# Fitting a minibinder to a phosphatidylethanolamine-binding protein

A surface that mixes oily side chains with charged ones poses a chemical problem: a binder must cover the nonpolar parts without cutting charges off from water or a partner. This site on a phosphatidylethanolamine-binding protein from Acytosteliales is such a surface, with phenylalanines, leucines and prolines lying among arginines and lysines. All structures and binding effects described here are computed predictions rather than experimental measurements.

Target sequence: MESFLGWLFYNYRGRDSGLIINIPEVARIPATISLTSIDFKDNEHMPLTSSPAAPEGKNMSPQIQWENIPEEAKELVLILEDPDAPLPKPICHFVIKGIDPKTTKCINAGEMVASNPSITFAPAAFGRLGYHGPRPIKAHGSHRYIFQMYALSDQLPQPKNKDELVKQMIPLIISRGVLTGTFERK

Starting binder, 64 residues: MDEKLEELLKKYKLTGIEQAQIVIYAEQYSPDPNDENAIKELEEIVKLSKIEQEKKVLKKIFKK

This is the structural model for those sequences.
């Protein structure tokens, strides 16, 4: 059934207009943050261990690192979206907020778990807290997993959900960065 | 389950496309049917899918 639906919807993808990075107010922000990973290169396949999918999947978050954060930044937000699911909007895989730009320079592999007291999550798809890795539908081709970092000029209020976070964040963004991984299940 | 999912299903006449999208969403993310955020996201998916389908119909009509 999964592979049949993936095949049937093969051309249903690319909901890029729904990505946070493509909101007009966000798209105008300087993209000066260098967002990278030691586990995969930009536009290349993410590790099999980063997926929840058996048998190789461990749902292990990849290492993420960043540079060129503006000195005036007070908070960093890291978000992962998949615009290629056969759904009418991108799917949010995690939201990390409250990163202190002065003390935190990376997040190590496997650290994006809800039980980690050093990381503050906001609700993602289904209200979930923590990293939920790539599990693109079989036979649907390669999906993009777009990591987005936003440097904020002030700390966020206490948003109760993803939509509230995005609304509060937009007027505060002073810089952004993007790292794209891919993942495919045949 | 919950009563909220049943209310959503009653509120909307689902097409085959929306039914397939709900199946895909459920299989990919294993939503908690008692989670209000999960129900709200399912409702948004249905609404956006219907809007998208309506736009495709209008484009075909006016292109002819």
């Amino acid at each position: 059934m999964e592979s049949f639906l993936g095949w049937l919807f093969y051309n249903y993808r690319g909901r890029d207009s729904g990505l946070i990075i493509n909101i007009p107010e966000v798209a105008r922000i300087p993209a000066t943050i260098s967002l990278t990973s030691i586990d995969f290169k930009d536009n290349e396949h993410m590790p099999l261990t980063s997926s929840p999918a058996a048998p190789e999947g461990k749902n292990m978050s990849p290492q993420i690192q960043w540079e060129n954060i503006p000195e005036e930044a007070k908070e960093l937000v890291l978000i992962l979206e998949d615009p290629d699911a056969p759904l009418p909007k991108p799917i949010c895989h995690f939201v990390i907020k409250g990163i202190d730009p002065k003390t935190t320079k990376c997040i190590n592999a496997g650290e994006m778990v809800a039980s980690n007291p050093s990381i503050t999550f906001a609700p993602a798809a289904f209200g979930r807290l923590g990293y939920h890795g790539p599990r693109p539908i079989k036979a649907h081709g390669s999906h993009r997993y777009i990591f987005q970092m936003y440097a904020l000029s002030d700390q966020l209020p206490q948003p109760k959900n993803k939509d509230e976070l995005v609304k509060q964040m937009i007027p505060l963004i002073i810089s952004r960065g993007v790292l794209t991984g891919t993942f495919e299940r045949k | 389950m919950d009563e909220k999912l049943e209310e959503l299903l009653k509120k909307y006449k689902l097409t085959g496309i929306e039914q397939a999208q709900i199946v895909i969403y459920a299989e990919q993310y294993s939503p908690d049917p008692n989670d209000e955020n999960a129900i709200k996201e399912l409702e948004e998916i249905v609404k956006l899918s219907k809007i998208e389908q309506e736009k495709k119909v209008l484009k075909k009509i006016f292109k002819k």

Initially, binder helix 2 runs from target Phe9, past Pro86, to Phe126. Binder helix 3 returns from target Phe126, past Lys89 and Pro88, to Tyr12. Each step makes one or two substitutions in the template, meaning the best binder so far, and is judged against it.

## Helix 3 and the approach to target Phe126

With E52D, the binder is predicted to bind about as readily as before. In helix 3, binder Glu52 packs against and hydrogen-bonds to target Tyr12, and forms a salt bridge with Arg15. Aspartate keeps the charge on a shorter arm, which may suffice, although the variant cannot be placed reliably. The template stays.

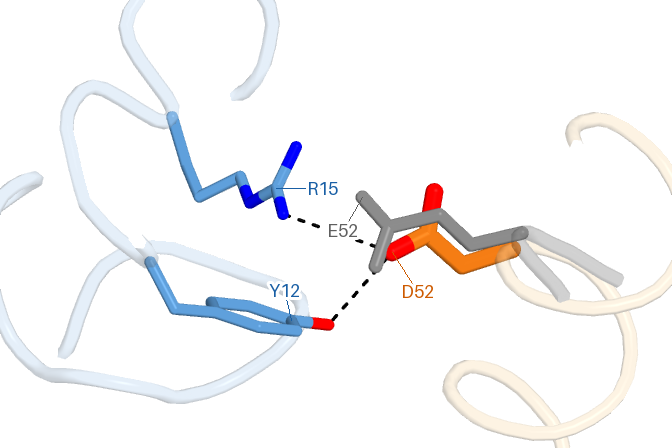
E52D beside target Tyr12 and Arg15, with the old side chain gray, the new one orange and target residues blue. In every panel, a dashed line is a polar contact in that particular model; the text follows the consensus of the predictions, so the two can differ.

S30G probably leaves predicted binding just as tight. Binder Ser30, in the loop after helix 2, only grazes target Arg128, whereas glycine makes a backbone hydrogen bond to it. Glycine's extra flexibility may offset that gain, and the substitution is not kept.

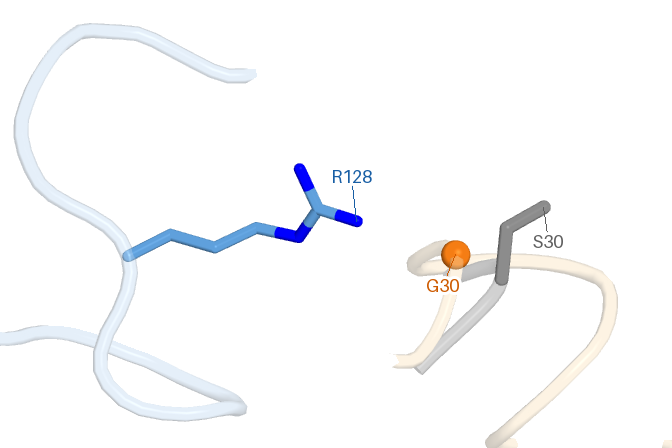
S30G beside target Arg128.

The E44Y change hurts predicted binding. Binder Glu44, in helix 3, lies against target Lys89 and pairs with its charge. Neutral tyrosine cannot form that salt bridge, a plausible cause of the loss, though its own position is uncertain.

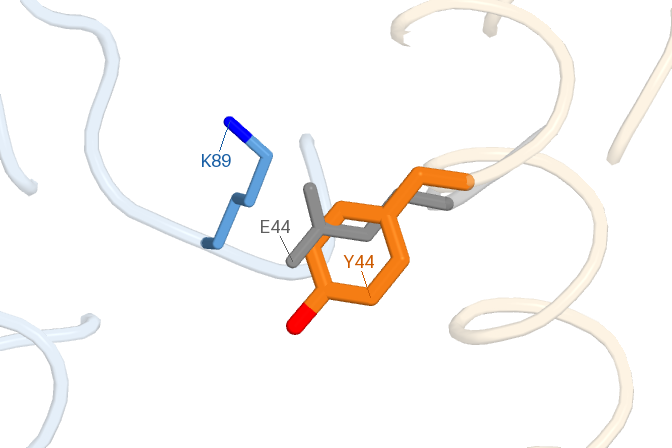
E44Y beside target Lys89.

All told, the N37T and E41F variant binds more weakly in the model. In helix 3, binder Asn37 touches target Gly127, while binder Glu41 rests against target Ala125 and Phe126 and hydrogen-bonds to the latter's backbone. A phenyl ring cannot replace that bond, but no dependable structure emerges, and neither substitution can be blamed alone.

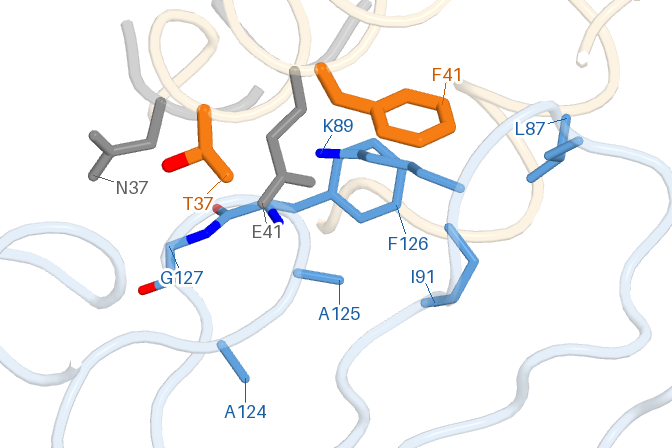
N37T and E41F laid onto the template's pose, near target Lys89, Ala125, Phe126 and Gly127.

A38M with E52N is expected to make the binder less potent at binding. This helix 3 pair enlarges binder Ala38, which sits against target Phe126, and removes the charge facing target Arg15. Either could be costly, and the new contacts are unresolved.

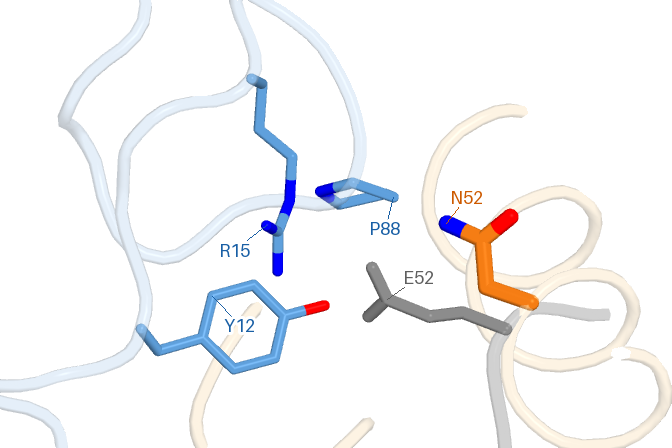
E52N beside target Tyr12, Arg15 and Pro88.

Carrying Y29V and A38G, the binder is predicted to bind much as before. In helix 2, binder Tyr29 contacts target Ile91, His93, Phe126 and His132. Valine retains the packing against Ile91 and Phe126 and makes a backbone hydrogen bond to His132. Binder Gly38 scarcely reaches target Phe126, but binder Gln28 now meets target Ile91. Gains and losses may cancel, and the template is unchanged.

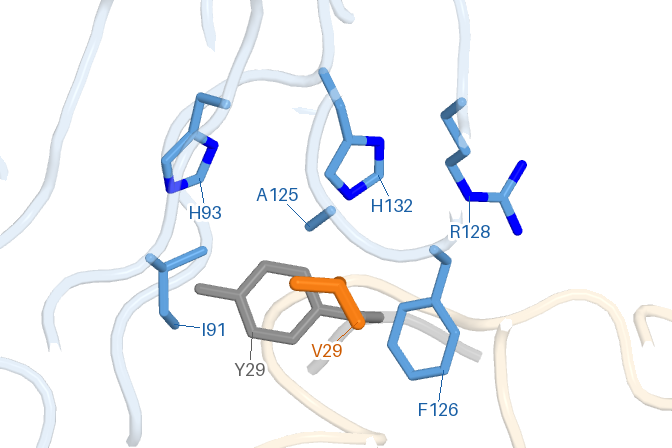
Y29V among target Ile91, His93, Phe126 and His132.

E52A probably loosens binding, according to the prediction. Alanine can reproduce neither glutamate's hydrogen bond to target Tyr12 nor its salt bridge to Arg15. The variant's placement is uncertain, but the tolerance for aspartate suggests that negative charge matters here more than length.

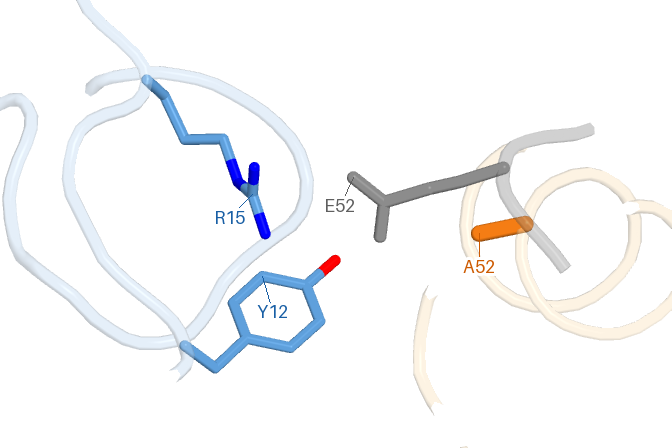
E52A beside target Tyr12 and Arg15.

The S30V change helps predicted binding and gives a new template. Where serine only brushed target Arg128, valine packs against target Phe126. Its branched hydrocarbon plausibly covers the ring as neither serine nor glycine can. Other contacts shift too: binder Ile17, Gln21 and Pro31 now meet target Leu8, Phe9 and Arg128, respectively. Meanwhile, binder Ala20 leaves target Phe9, and binder Gln21 releases target Tyr12 and Leu87, so the benefit need not be purely local.

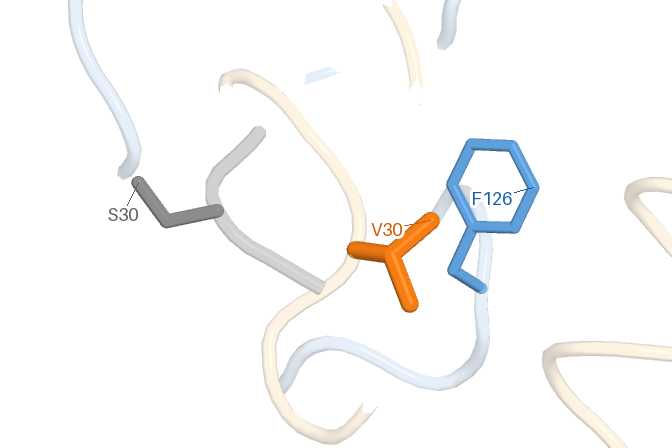
S30V beside target Phe126, with the old binder laid onto the new pose.

## The helix faces over the target's loops

Overall, the Y29E variant is predicted to bind more weakly. Glutamate keeps contact with target Phe126 and gains a salt bridge to Arg128 and a hydrogen bond to His132, but loses tyrosine's packing against Ile91 and His132. Elsewhere, binder Glu41 and Glu44 pair with target Lys89, Glu44 nears the like-charged target Asp163, and binder Gln21 loses its bond to target Pro86. The new salt bridges may not repay the lost packing and the cost of stripping water from a charge.

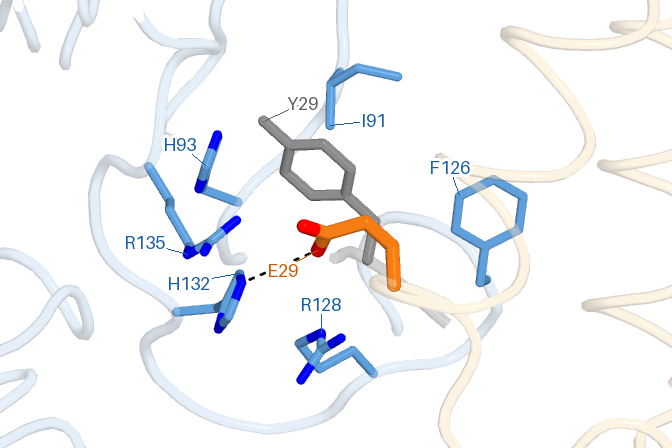
Y29E among target Ile91, Phe126, Arg128 and His132.

E41V is expected to render the binder far less potent at binding than the template. Valine cannot accept the hydrogen bond from the backbone of target Phe126, and it suits a helix less well than glutamate. With no reliable structure these reasons remain inferences, but this step does isolate binder Glu41 as important.

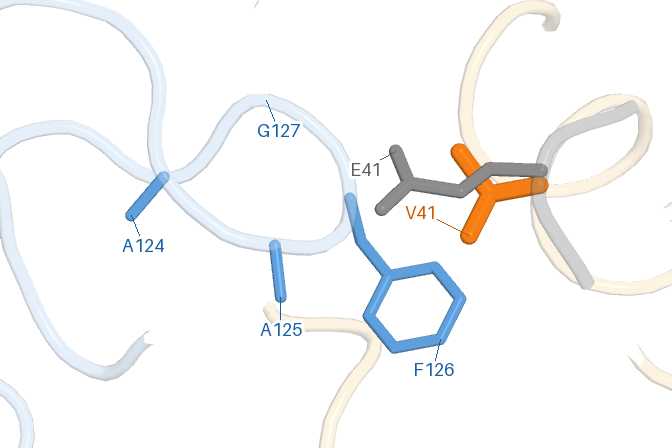
E41V laid onto the template's pose, near target Ala124, Ala125, Phe126 and Gly127.

With A38E and S49T, the modelled binder binds far less readily. In helix 3, binder Ala38 contacts target Phe126, while binder Ser49 only skims target Tyr12 and Pro88. A charge crowded against the phenyl ring may be unfavorable, but the new geometry is unknown and threonine could contribute.

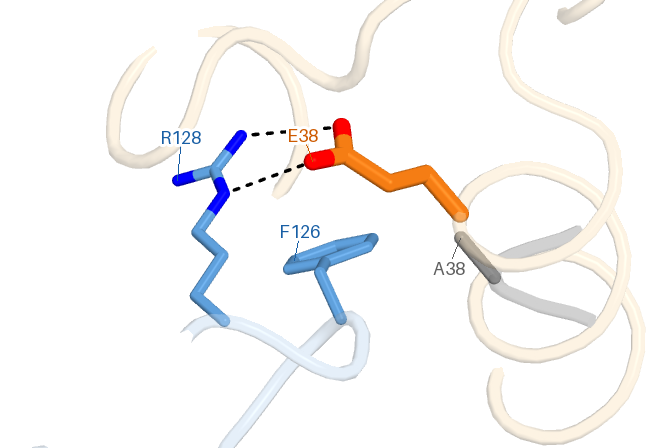
A38E beside target Phe126 and Arg128.

Together, I45D and E52Q probably leave predicted binding less tight. Binder Ile45, in helix 3, covers target Pro88, Lys89 and Phe126, and aspartate trades all that for a salt bridge to Lys89. Binder Gln52 touches target Pro88 but lacks glutamate's bonds to Tyr12 and Arg15. Either exchange could explain the decline.

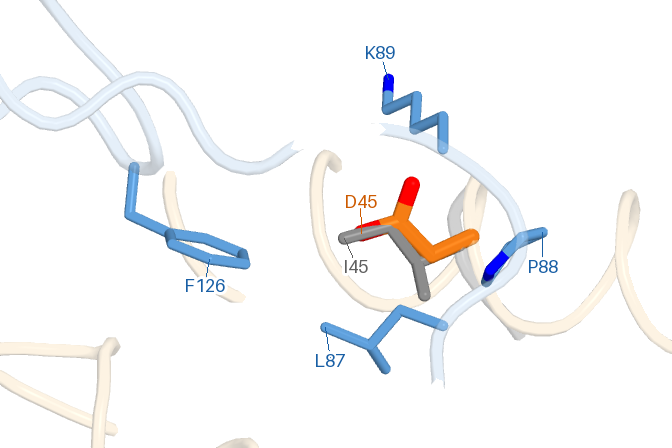
I45D among target Leu87, Pro88, Lys89 and Phe126.

The combined Q21M and E41F change badly hurts predicted binding. Binder Gln21, in helix 2, touches target Phe9 and hydrogen-bonds to the backbone of Pro86, while binder Glu41 bonds to the backbone of target Phe126. Both polar groups disappear, and the variant has no trustworthy placement. Since losing Glu41 is already costly with valine, this says little about methionine.

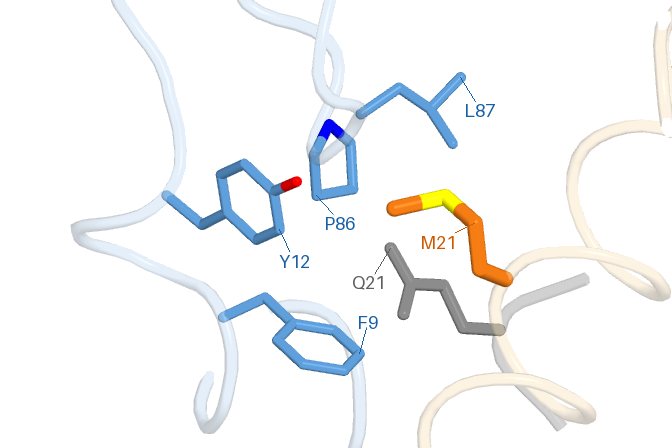
Q21M laid onto the template's pose, near target Phe9, Tyr12, Pro86 and Leu87.

On balance, the A38M variant binds more weakly in the model. Methionine still touches target Phe126, but binder Val30 no longer does, and contacts along helix 2 revert toward the starting arrangement. The larger side chain appears to displace a useful neighbor from the ring.

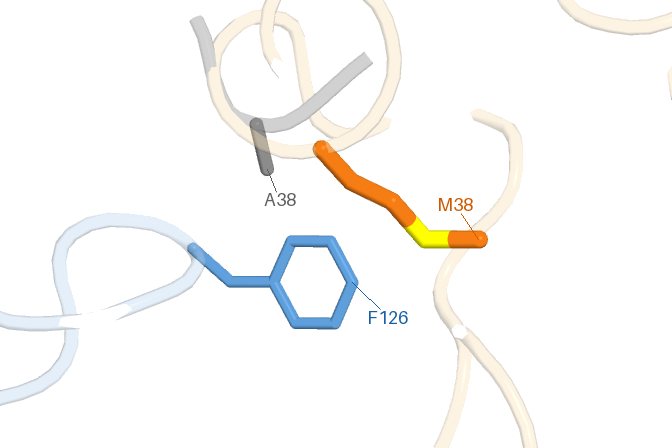
A38M beside target Phe126.

Y29I with L48Y is predicted to make binding far less potent. The pair removes the binder's aromatic ring from target Ile91, Phe126 and His132, and puts a bulkier group where binder Leu48, in helix 3, meets target Pro88. The new contacts are unclear. Earlier tolerance of Y29V casts some suspicion on L48Y, but neither substitution is tested alone.

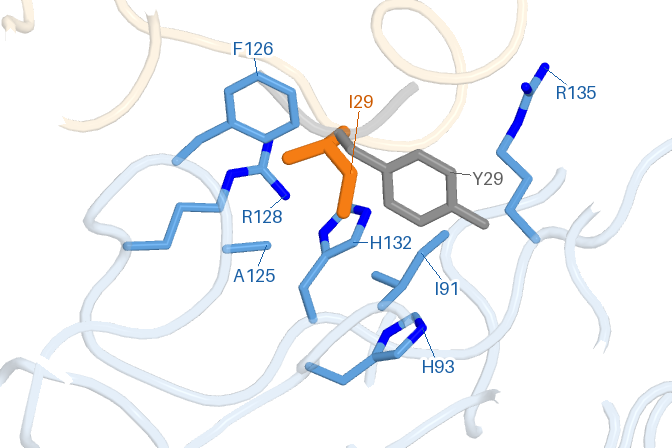
Y29I among target Ile91, His93, Phe126 and His132.

## Along helix 2

Given I17P and E18F, the binder is predicted to bind more readily, and both enter the template. Binder Pro17 preserves isoleucine's contacts with target Leu8 and Phe9, near the start of the helix, where proline is often tolerated. Binder Glu18 had no steady partner, whereas phenylalanine meets target Phe9 and Tyr12. Binder Tyr29 gains a hydrogen bond to target His93, and binder Gln28 one to target Arg128, while binder Gln21 and Glu52 lose theirs. Added aromatic packing is an attractive explanation, though the credit belongs to the pair.

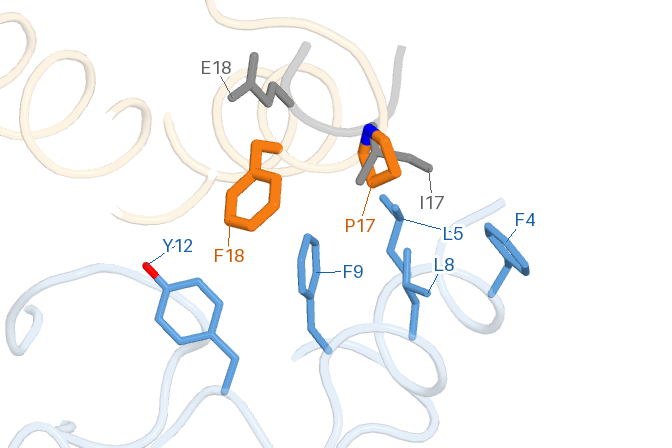
I17P and E18F beside target Leu5, Leu8, Phe9 and Tyr12.

Y29E with K56D probably leaves the modelled binder holding less tightly. Binder Glu29 again pairs with target Arg128 while giving up packing on Ile91, His93 and His132. Binder position 56, in a loop, has no lasting target contact in either form. The echo of Y29E alone points toward the lost ring, without excluding an indirect effect of K56D.

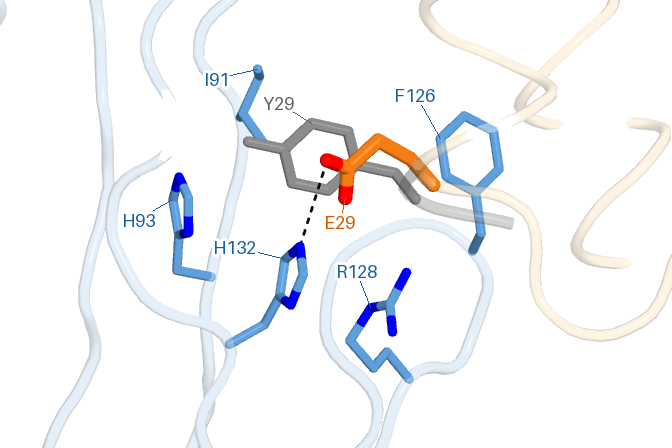
Y29E among target Ile91, His93, Phe126, Arg128 and His132.

The Q21I and D35E change helps predicted binding, and both are kept. Binder Gln21 now only packs against target Phe9 and Pro86, and isoleucine extends that contact to Leu5 and Ile137. Binder position 35, in a loop, remains at the fringe of target Phe126 and Gly127. Binder Tyr25 also reaches target Ile137 and binder Asn37 bonds to target Asn161, while binder Gln28 loses its bond to target Arg128. A hydrocarbon plausibly suits the oily patch better than an amide, although D35E may contribute.

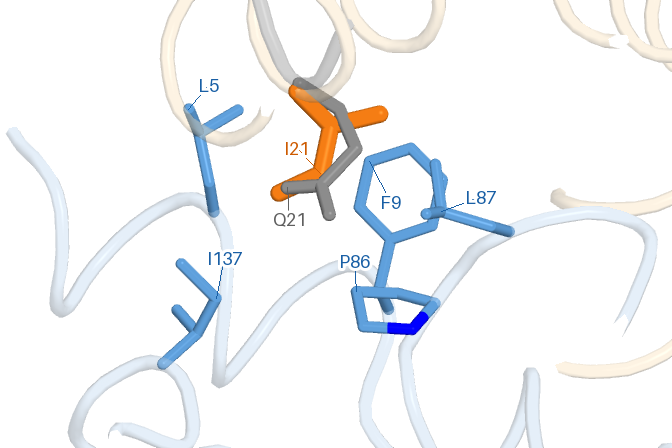
Q21I among target Leu5, Phe9, Pro86 and Ile137.

## The whole interface

The best design carries I17P, E18F, Q21I, S30V and D35E. It is predicted to bind far better than the starting binder, with a confidently modelled interface.

Final sequence: MDEKLEELLKKYKLTGPFQAIIVIYAEQYVPDPNEENAIKELEEIVKLSKIEQEKKVLKKIFKK

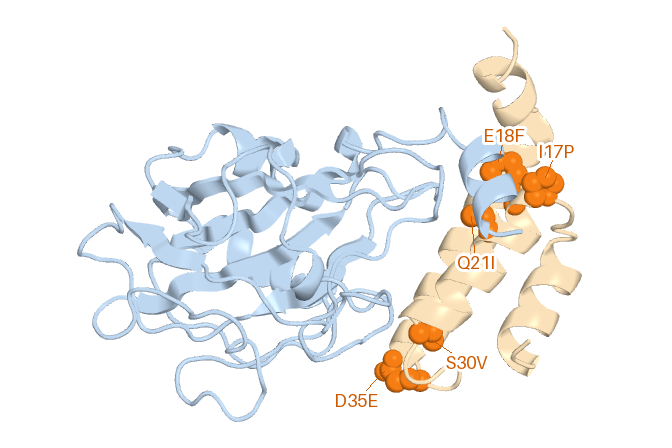
The final complex, with the target pale blue, the binder pale orange and side chains that differ from the start as orange spheres.

The predictions favor nonpolar cover for the patch around target Phe9. Binder Pro17, aromatic Phe18 and branched Ile21 supply it, although each arrived in a paired substitution. Around target Phe126, they favor an aromatic ring at binder position 29, where valine is tolerated alongside A38G, a compact hydrophobic residue at 30 and a small one at 38. Binder Ile45 and Leu48 provide aliphatic cover for target Pro88 and seem worth retaining.

Among the binder's polar residues, the predictions favor Glu41 for its bond to the target backbone, Glu44 opposite target Lys89, and an acid at 52, even though the final Glu52 contacts target Tyr12 without the original salt bridge. They disfavor bulk at binder position 38, removal of these acids, and trading the packing at 29, and perhaps 45, for a new charge pair.